# A minibinder against molybdopterin synthase

The target was the molybdopterin synthase catalytic subunit from Alphaproteobacteria.

Target sequence: MIRIQTEPLSPGEWLETFSRDRETTGAVASFTGLTRGGAGIERLVLDAYPGFTETVMEGIEAEARDRFEVQDVLAVHRWGPIGVGEPIIFVAVAAAHRRAAFEACDFLMDQFKVRAPFWKKEEGPDGVRWVEPRLQDHDDLARWAPGTL

Starting binder: MSKKEFKKIFKEIKKLIKEYEKKGKTFFEVFEALLRKFSREELLDFFEEFAKEIGMEMLYNFVKKVKKSNKKKKSKKFIFHFLWFLVYHFLQ

The predicted pose of the binder on its target:
Amino acid sequence: MIRIQTEPLSPGEWLETFSRDRETTGAVASFTGLTRGGAGIERLVLDAYPGFTETVMEGIEAEARDRFEVQDVLAVHRWGPIGVGEPIIFVAVAAAHRRAAFEACDFLMDQFKVRAPFWKKEEGPDGVRWVEPRLQDHDDLARWAPGTL
Amino acid sequence: MSKKEFKKIFKEIKKLIKEYEKKGKTFFEVFEALLRKFSREELLDFFEEFAKEIGMEMLYNFVKKVKKSNKKKKSKKFIFHFLWFLVYHFLQ
């Protein structure tokens, strides 16, 4: 299940609900990404394109399911205005074994960070401006390339 | 869209993405250059055919929905997001 929303995330509740009533699951791995503060930043504004953003993320989920032996995936990404310290993404993966759960969760986070279409906005005297996307995150993707160690 | 038109647009987008990667152009510069070279309709037709070619049926249907919109501002925002999706595809 892939979702995007502007409402606050509920990672604790979702982890509990996601983990319940599973008969063949040996592991659930999860990740909660938080909005970091610094340099006087009090909030982040993310833009997304509803429908399109989810479709791209669902393609990434399908890649994870093809690559790892996973039983279920929940990913919820927040967009719009997000305060410092607030959750911005929650990912949970259920699998029969610990390794698949952890690796798929880590894979999904690496892919979402680079490939999911979310854009930071800056507010200035001339209006709202998008922050230039970065290519330097490609090193995280390279660790998942076939034939690496 | 004809095969010739598709290949022409595909080559130009690939060239522009390489300028972003290797020649110090920003993503915004590449996006504006794309809008100068091709109409909104040409780009949306290209995105539709590209989504079909890569087998992403939900993306194909979404592009068709955007093409039916009369809102110029909404389609420009969609083109921006789709271009970034293509950056990943072409750099692989």

All structures and changes in binding were predicted by computation, and none was checked by measurement.

## Binder helix 5 and its neighbours

Trp84Asp was predicted to be detrimental to binding relative to the starting design, the first incumbent. In binder helix 5, Trp84 had donated a hydrogen bond to the backbone of target Val114 and rested against Trp119 and Pro133. The variant could not be placed reliably, probably because a short carboxylate supplies neither a broad ring nor a donor.

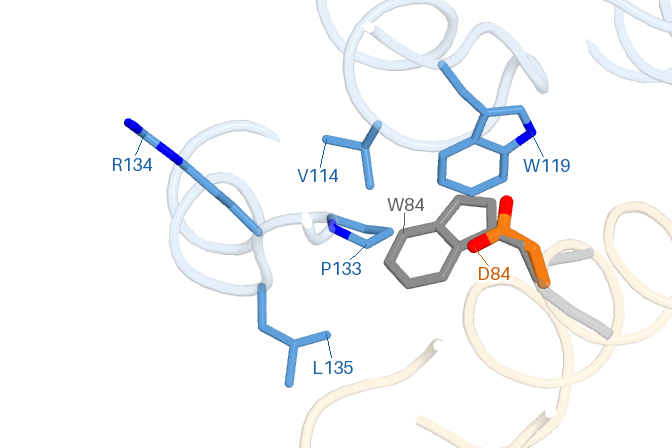
Trp84Asp overlaid on the earlier pose near target Val114, Trp119 and Pro133, with the old side chain gray, the new one orange and target residues blue. Here and below, any dashes link polar atoms that lie close in one sampled model; some don't hold up in repeat predictions, and the text doesn't count them.

Upon Leu59Ser, Trp84Phe and Phe85Arg, the complex was expected to form less readily, and its geometry became uncertain. Binder Leu59, in helix 4, had touched target Phe52 and Thr55, while Phe85 had covered Phe52 and Val56. Polar side chains may suit this greasy patch poorly, and phenylalanine lacks the donor of Trp84, but these effects could not be separated.

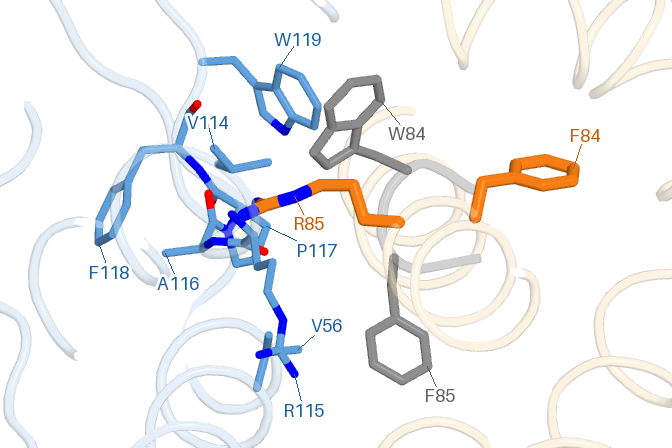
Phe85Arg and Trp84Phe overlaid on the earlier pose near target Val56, Val114 and Trp119.

With His81Glu and Phe85Trp, predicted binding went down. Binder His81 had nestled among target Ala48, Tyr49, Phe52 and Trp119, hydrogen bonding to the last. No dependable arrangement emerged; a charge among those rings or excess bulk at position 85 could have been responsible.

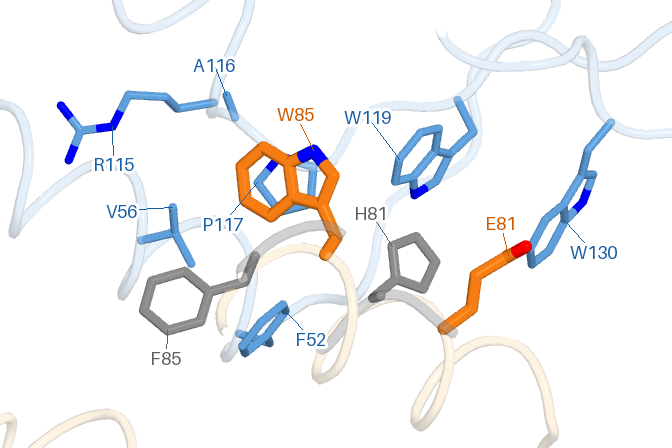
His81Glu and Phe85Trp overlaid on the earlier pose near target Phe52, Val56 and Trp119.

## The binder's tail and the flanking contacts

Leu91Lys gave a binder modelled to be about as tight as the incumbent, which was retained. Both side chains, in the binder's terminal loop, leaned on target His138. Lysine's hydrocarbon stem apparently served as well as leucine.

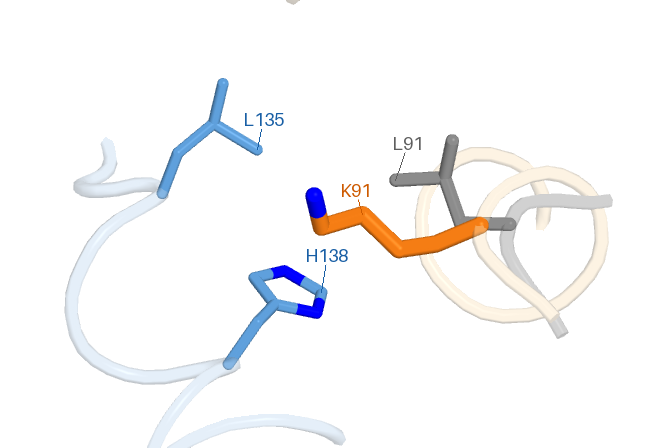
Leu91Lys beside target Leu135 and His138.

The pair Phe78Arg and Phe82Ala underperformed the incumbent in the predictions. Both binder rings had met target Phe52 from helix 5, and Phe78 had also reached Tyr49. The variant had no trustworthy placement, consistent with the loss of an aromatic cluster.

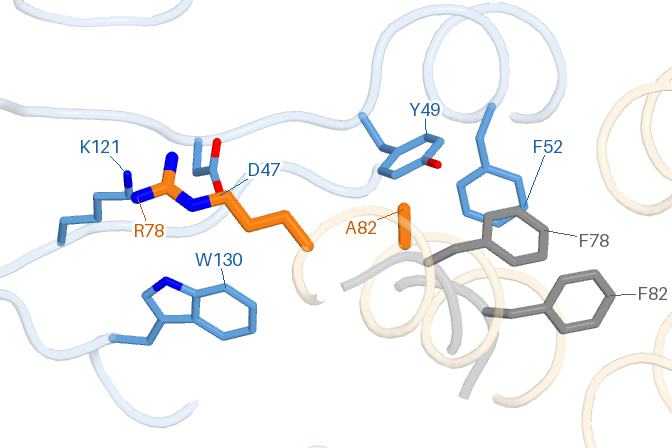
Phe78Arg and Phe82Ala overlaid on the earlier pose near target Tyr49 and Phe52.

Leu59Tyr, Val66Phe and Phe80Lys were together likely to be detrimental to binding. Binder Val66 had only grazed target Tyr49, whereas Phe80 had lain against Trp119 and Trp130. Enlarging positions 59 and 66 may have crowded helix 4 against the target, although the unresolved binding mode left the cause open.

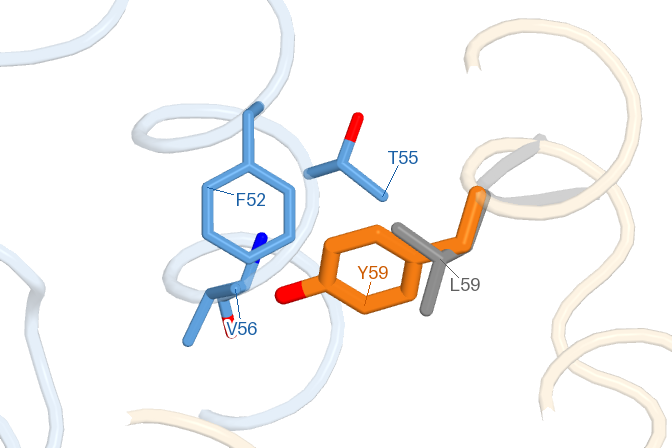
Leu59Tyr overlaid on the earlier pose near target Phe52, Thr55 and Val56.

After Tyr20Asp, Phe27Asn and Met58Leu, the modelled complex formed less readily and had no reliable geometry. Binder Tyr20, in helix 1, had contacted target Leu135. Phe27, in helix 2, had touched Pro133 and made a backbone hydrogen bond to Glu132, while Met58 had merely brushed Thr55 and Glu58. Small polar residues plausibly covered the loop around target Pro133 less well than the rings had.

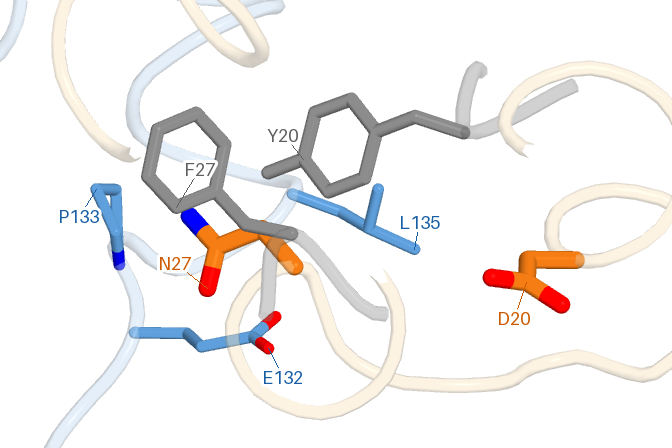
Phe27Asn and Tyr20Asp near target Glu132, Pro133 and Leu135.

## Around target Tyr49 and Phe52

With Leu59Ile and His81Tyr, predicted binding went up, and this variant became the incumbent. Binder Ile59 kept target Phe52 and Thr55 and added Val56. Tyr81 gave up the histidine's hydrogen bond to Trp119 but kept its packing partners, reached Pro117 and Phe118, and hydrogen bonded to the backbone and side chain of Asp47. A longer, hydroxyl-tipped ring seemed to suit this aromatic site with its polar edge, though neither replacement was tested alone.

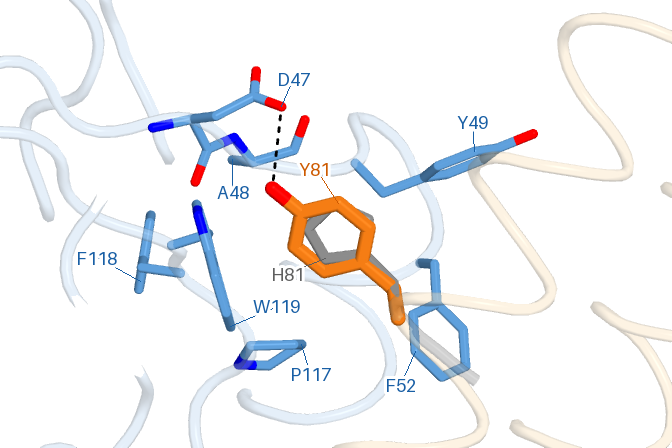
His81Tyr among target Asp47, Ala48, Tyr49, Phe52, Pro117 and Trp119.

Glu21Lys with Phe78Leu yielded a binder expected to be looser than the incumbent. Binder Lys21, in helix 1, scarcely reached target Leu135, which the glutamate had contacted. Leu78 still met Tyr49 and Phe52, but binder Phe82 lost Phe52 and Tyr88 lost Leu141. New contacts elsewhere, including binder Lys23 with target Leu135, apparently did not compensate.

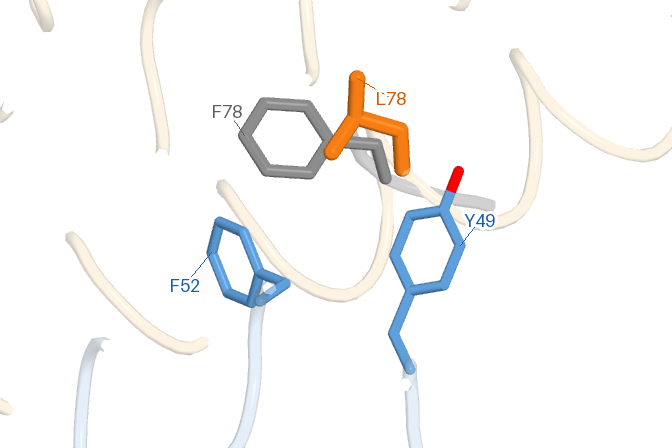
Phe78Leu beside target Tyr49 and Phe52.

Phe62Trp alone fell far below the incumbent in predicted binding. From helix 4, binder Phe62 had fitted against target Tyr49, Gly51 and Phe52. Tryptophan left the complex without a credible pose, suggesting that this close approach to the target backbone had no room for a double ring.

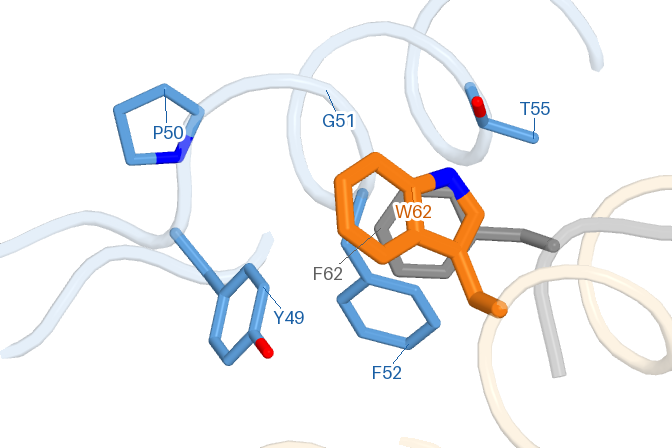
Phe62Trp near target Tyr49, Gly51 and Phe52.

Ile59Val with Phe78Leu was likely to be strongly detrimental to binding. The shorter binder Val59 kept only target Thr55, losing Phe52 and Val56. Leu78 retained its partners, but binder Phe85 also parted from Phe52. Trimming both side chains presumably left that target ring poorly enclosed.

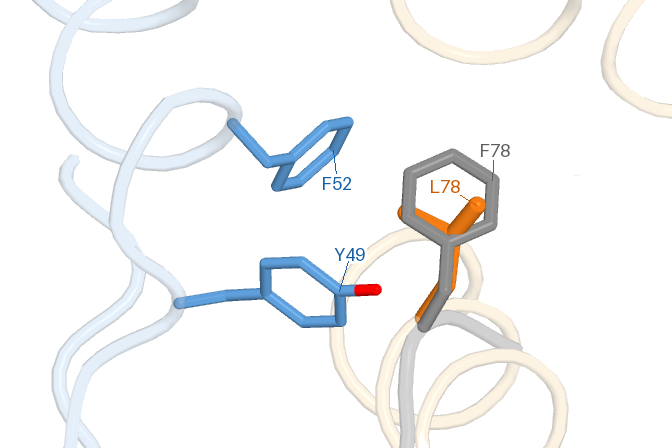
Phe78Leu against target Tyr49 and Phe52, in the variant also carrying Ile59Val.

Upon Met58Val and Phe82Tyr, the complex was predicted to form far less readily. Binder Met58 had lain against target Thr55 and Glu58 in the incumbent, and Phe82 against Phe52. Valine favors helices less than methionine, and a hydroxyl can be costly to bury, but without a dependable structure both explanations remained conjecture.

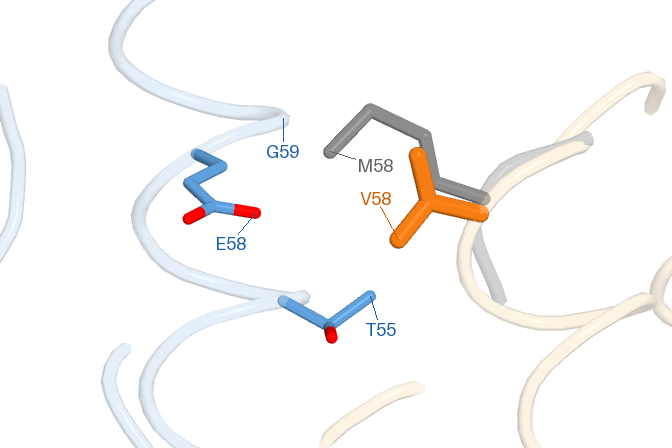
Met58Val overlaid on the earlier pose near target Thr55, Glu58 and Gly59.

## From target Val114 across to Asp47

With Trp84Tyr, computed binding rose, making this variant the incumbent. In the preceding design, binder Trp84 had contacted only target Pro133. Tyr84 hydrogen bonded to the Val114 backbone and lay against Val114, Arg115 and Pro117. Binder His89 also gained hydrogen bonds to target Arg115, although some contacts elsewhere lapsed. The slimmer ring probably seated itself better while still supplying a donor.

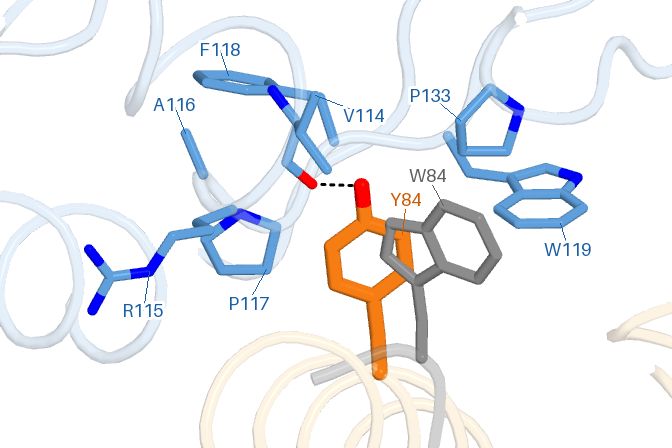
Trp84Tyr near target Val114, Arg115, Pro117 and Pro133.

Phe62Met, Phe80Arg and His89Thr produced a binder predicted to be tighter still, and all three were carried forward. Binder Arg80 kept the contact with target Trp119 and added a salt bridge to Asp47, a natural use of arginine's long stem and charged tip. Met62 retained Gly51 and Phe52 but released Tyr49. Thr89 gave up the histidine's hydrogen bonds and its contacts with Val56 and Ile60, and only skimmed Arg115. The salt bridge may have outweighed these losses, but no variant isolated it.

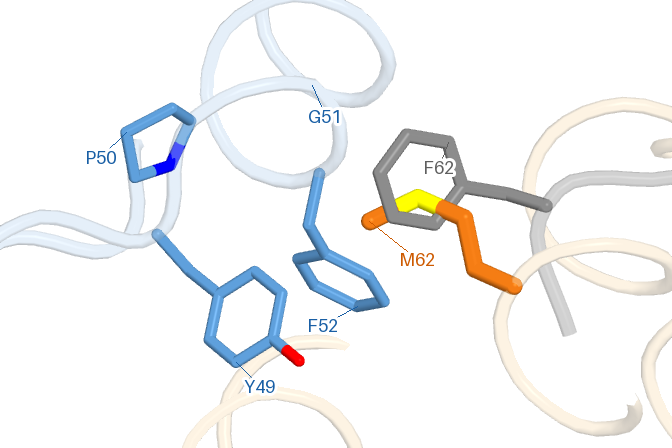
Phe62Met beside target Tyr49, Gly51 and Phe52.

The set Glu21Leu, Arg80Ile and Phe85Met greatly underperformed the incumbent in predicted binding, and the pose shifted. Binder Leu21 lost the glutamate's hold on target Leu135 and Gln136, while Met85 still met Phe52 and Val56. Ile80 touched Trp119 but could not pair with Asp47, and binder Tyr81 lost its hydrogen bond to that side chain too. Leaving the target's carboxylate with fewer partners plausibly contributed.

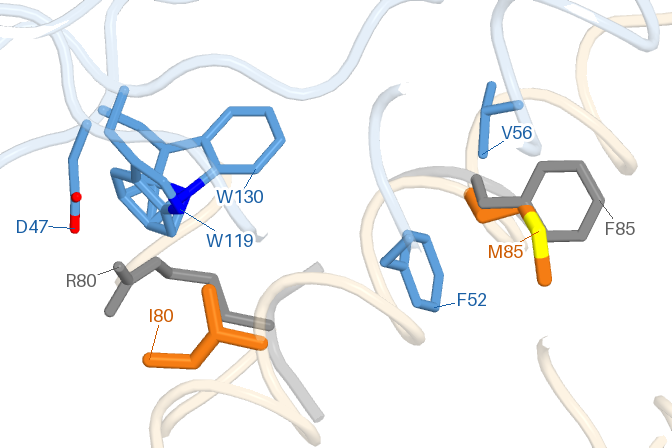
Phe85Met and Arg80Ile near target Asp47, Phe52, Val56 and Trp119.

## The target loops around Pro133 and Pro117

Glu21Leu with Thr26Tyr was likely to be neutral for binding, so the incumbent stayed. This time binder Leu21 touched target Leu135 and Gln136, though without the backbone hydrogen bond. Tyr26, in a binder loop, kept Glu132 and added a hydrogen bond to Arg134. Gains and losses may have cancelled along this edge.

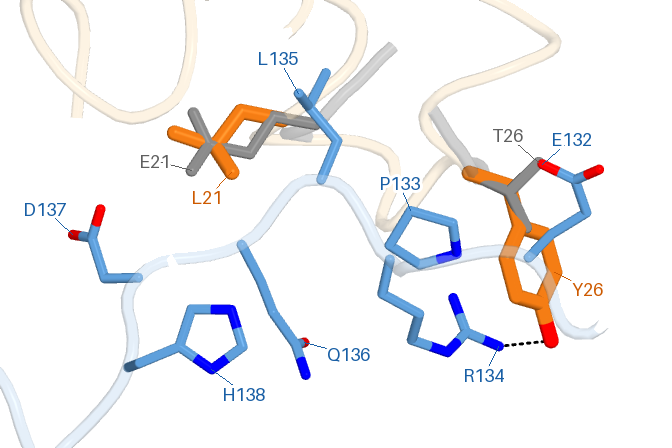
Thr26Tyr and Glu21Leu near target Glu132, Arg134, Leu135 and Gln136.

After Met58Gly, Ile59Leu and Tyr84Trp, the complex was expected to form less readily. Binder Gly58 lost a marginal contact with target Thr55, and Leu59 kept the isoleucine's partners. Trp84 hydrogen bonded to the backbones of Val114 and Arg115 but no longer nestled against those residues, and binder Gln92 lost its bond to the Leu135 backbone. The result agreed with the earlier preference for tyrosine, although glycine might also have loosened helix 4.

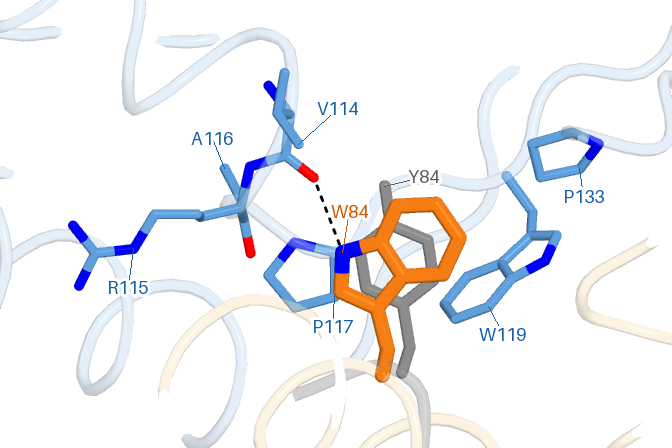
Tyr84Trp near target Val114, Arg115, Pro117, Trp119 and Pro133.

## The interface as a whole

The best design carried Leu59Ile, Phe62Met, Phe80Arg, His81Tyr, Trp84Tyr and His89Thr. It was predicted to bind far better than the starting design, with a confidently modelled interface.

Final binder: MSKKEFKKIFKEIKKLIKEYEKKGKTFFEVFEALLRKFSREELLDFFEEFAKEIGMEMIYNMVKKVKKSNKKKKSKKFIRYFLYFLVYTFLQ

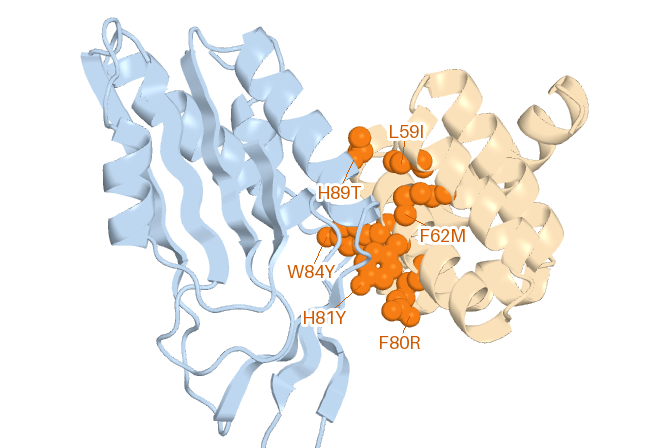
The final complex, with the target pale blue, the binder pale orange and side chains that differ from the start shown as orange spheres.

The predictions favored a close hydrophobic shell around target Phe52, built from binder Ile59, Met62 and phenylalanines at 78, 82 and 85. They favored tyrosines at binder positions 81 and 84, where rings met target Pro117 and Trp119 and hydrogen bonds reached Asp47 and the Val114 backbone. Arginine at 80 appeared suited to bridging Asp47 and Trp119. Binder positions 21, 26 and 91 seemed more tolerant.

The clearest things to avoid were tryptophan at binder position 62 and aspartate at 84. Variants that shrank side chains at 59 or 78, or put charges at 78, 81 or 85, also had weaker predicted binding, though always alongside other replacements.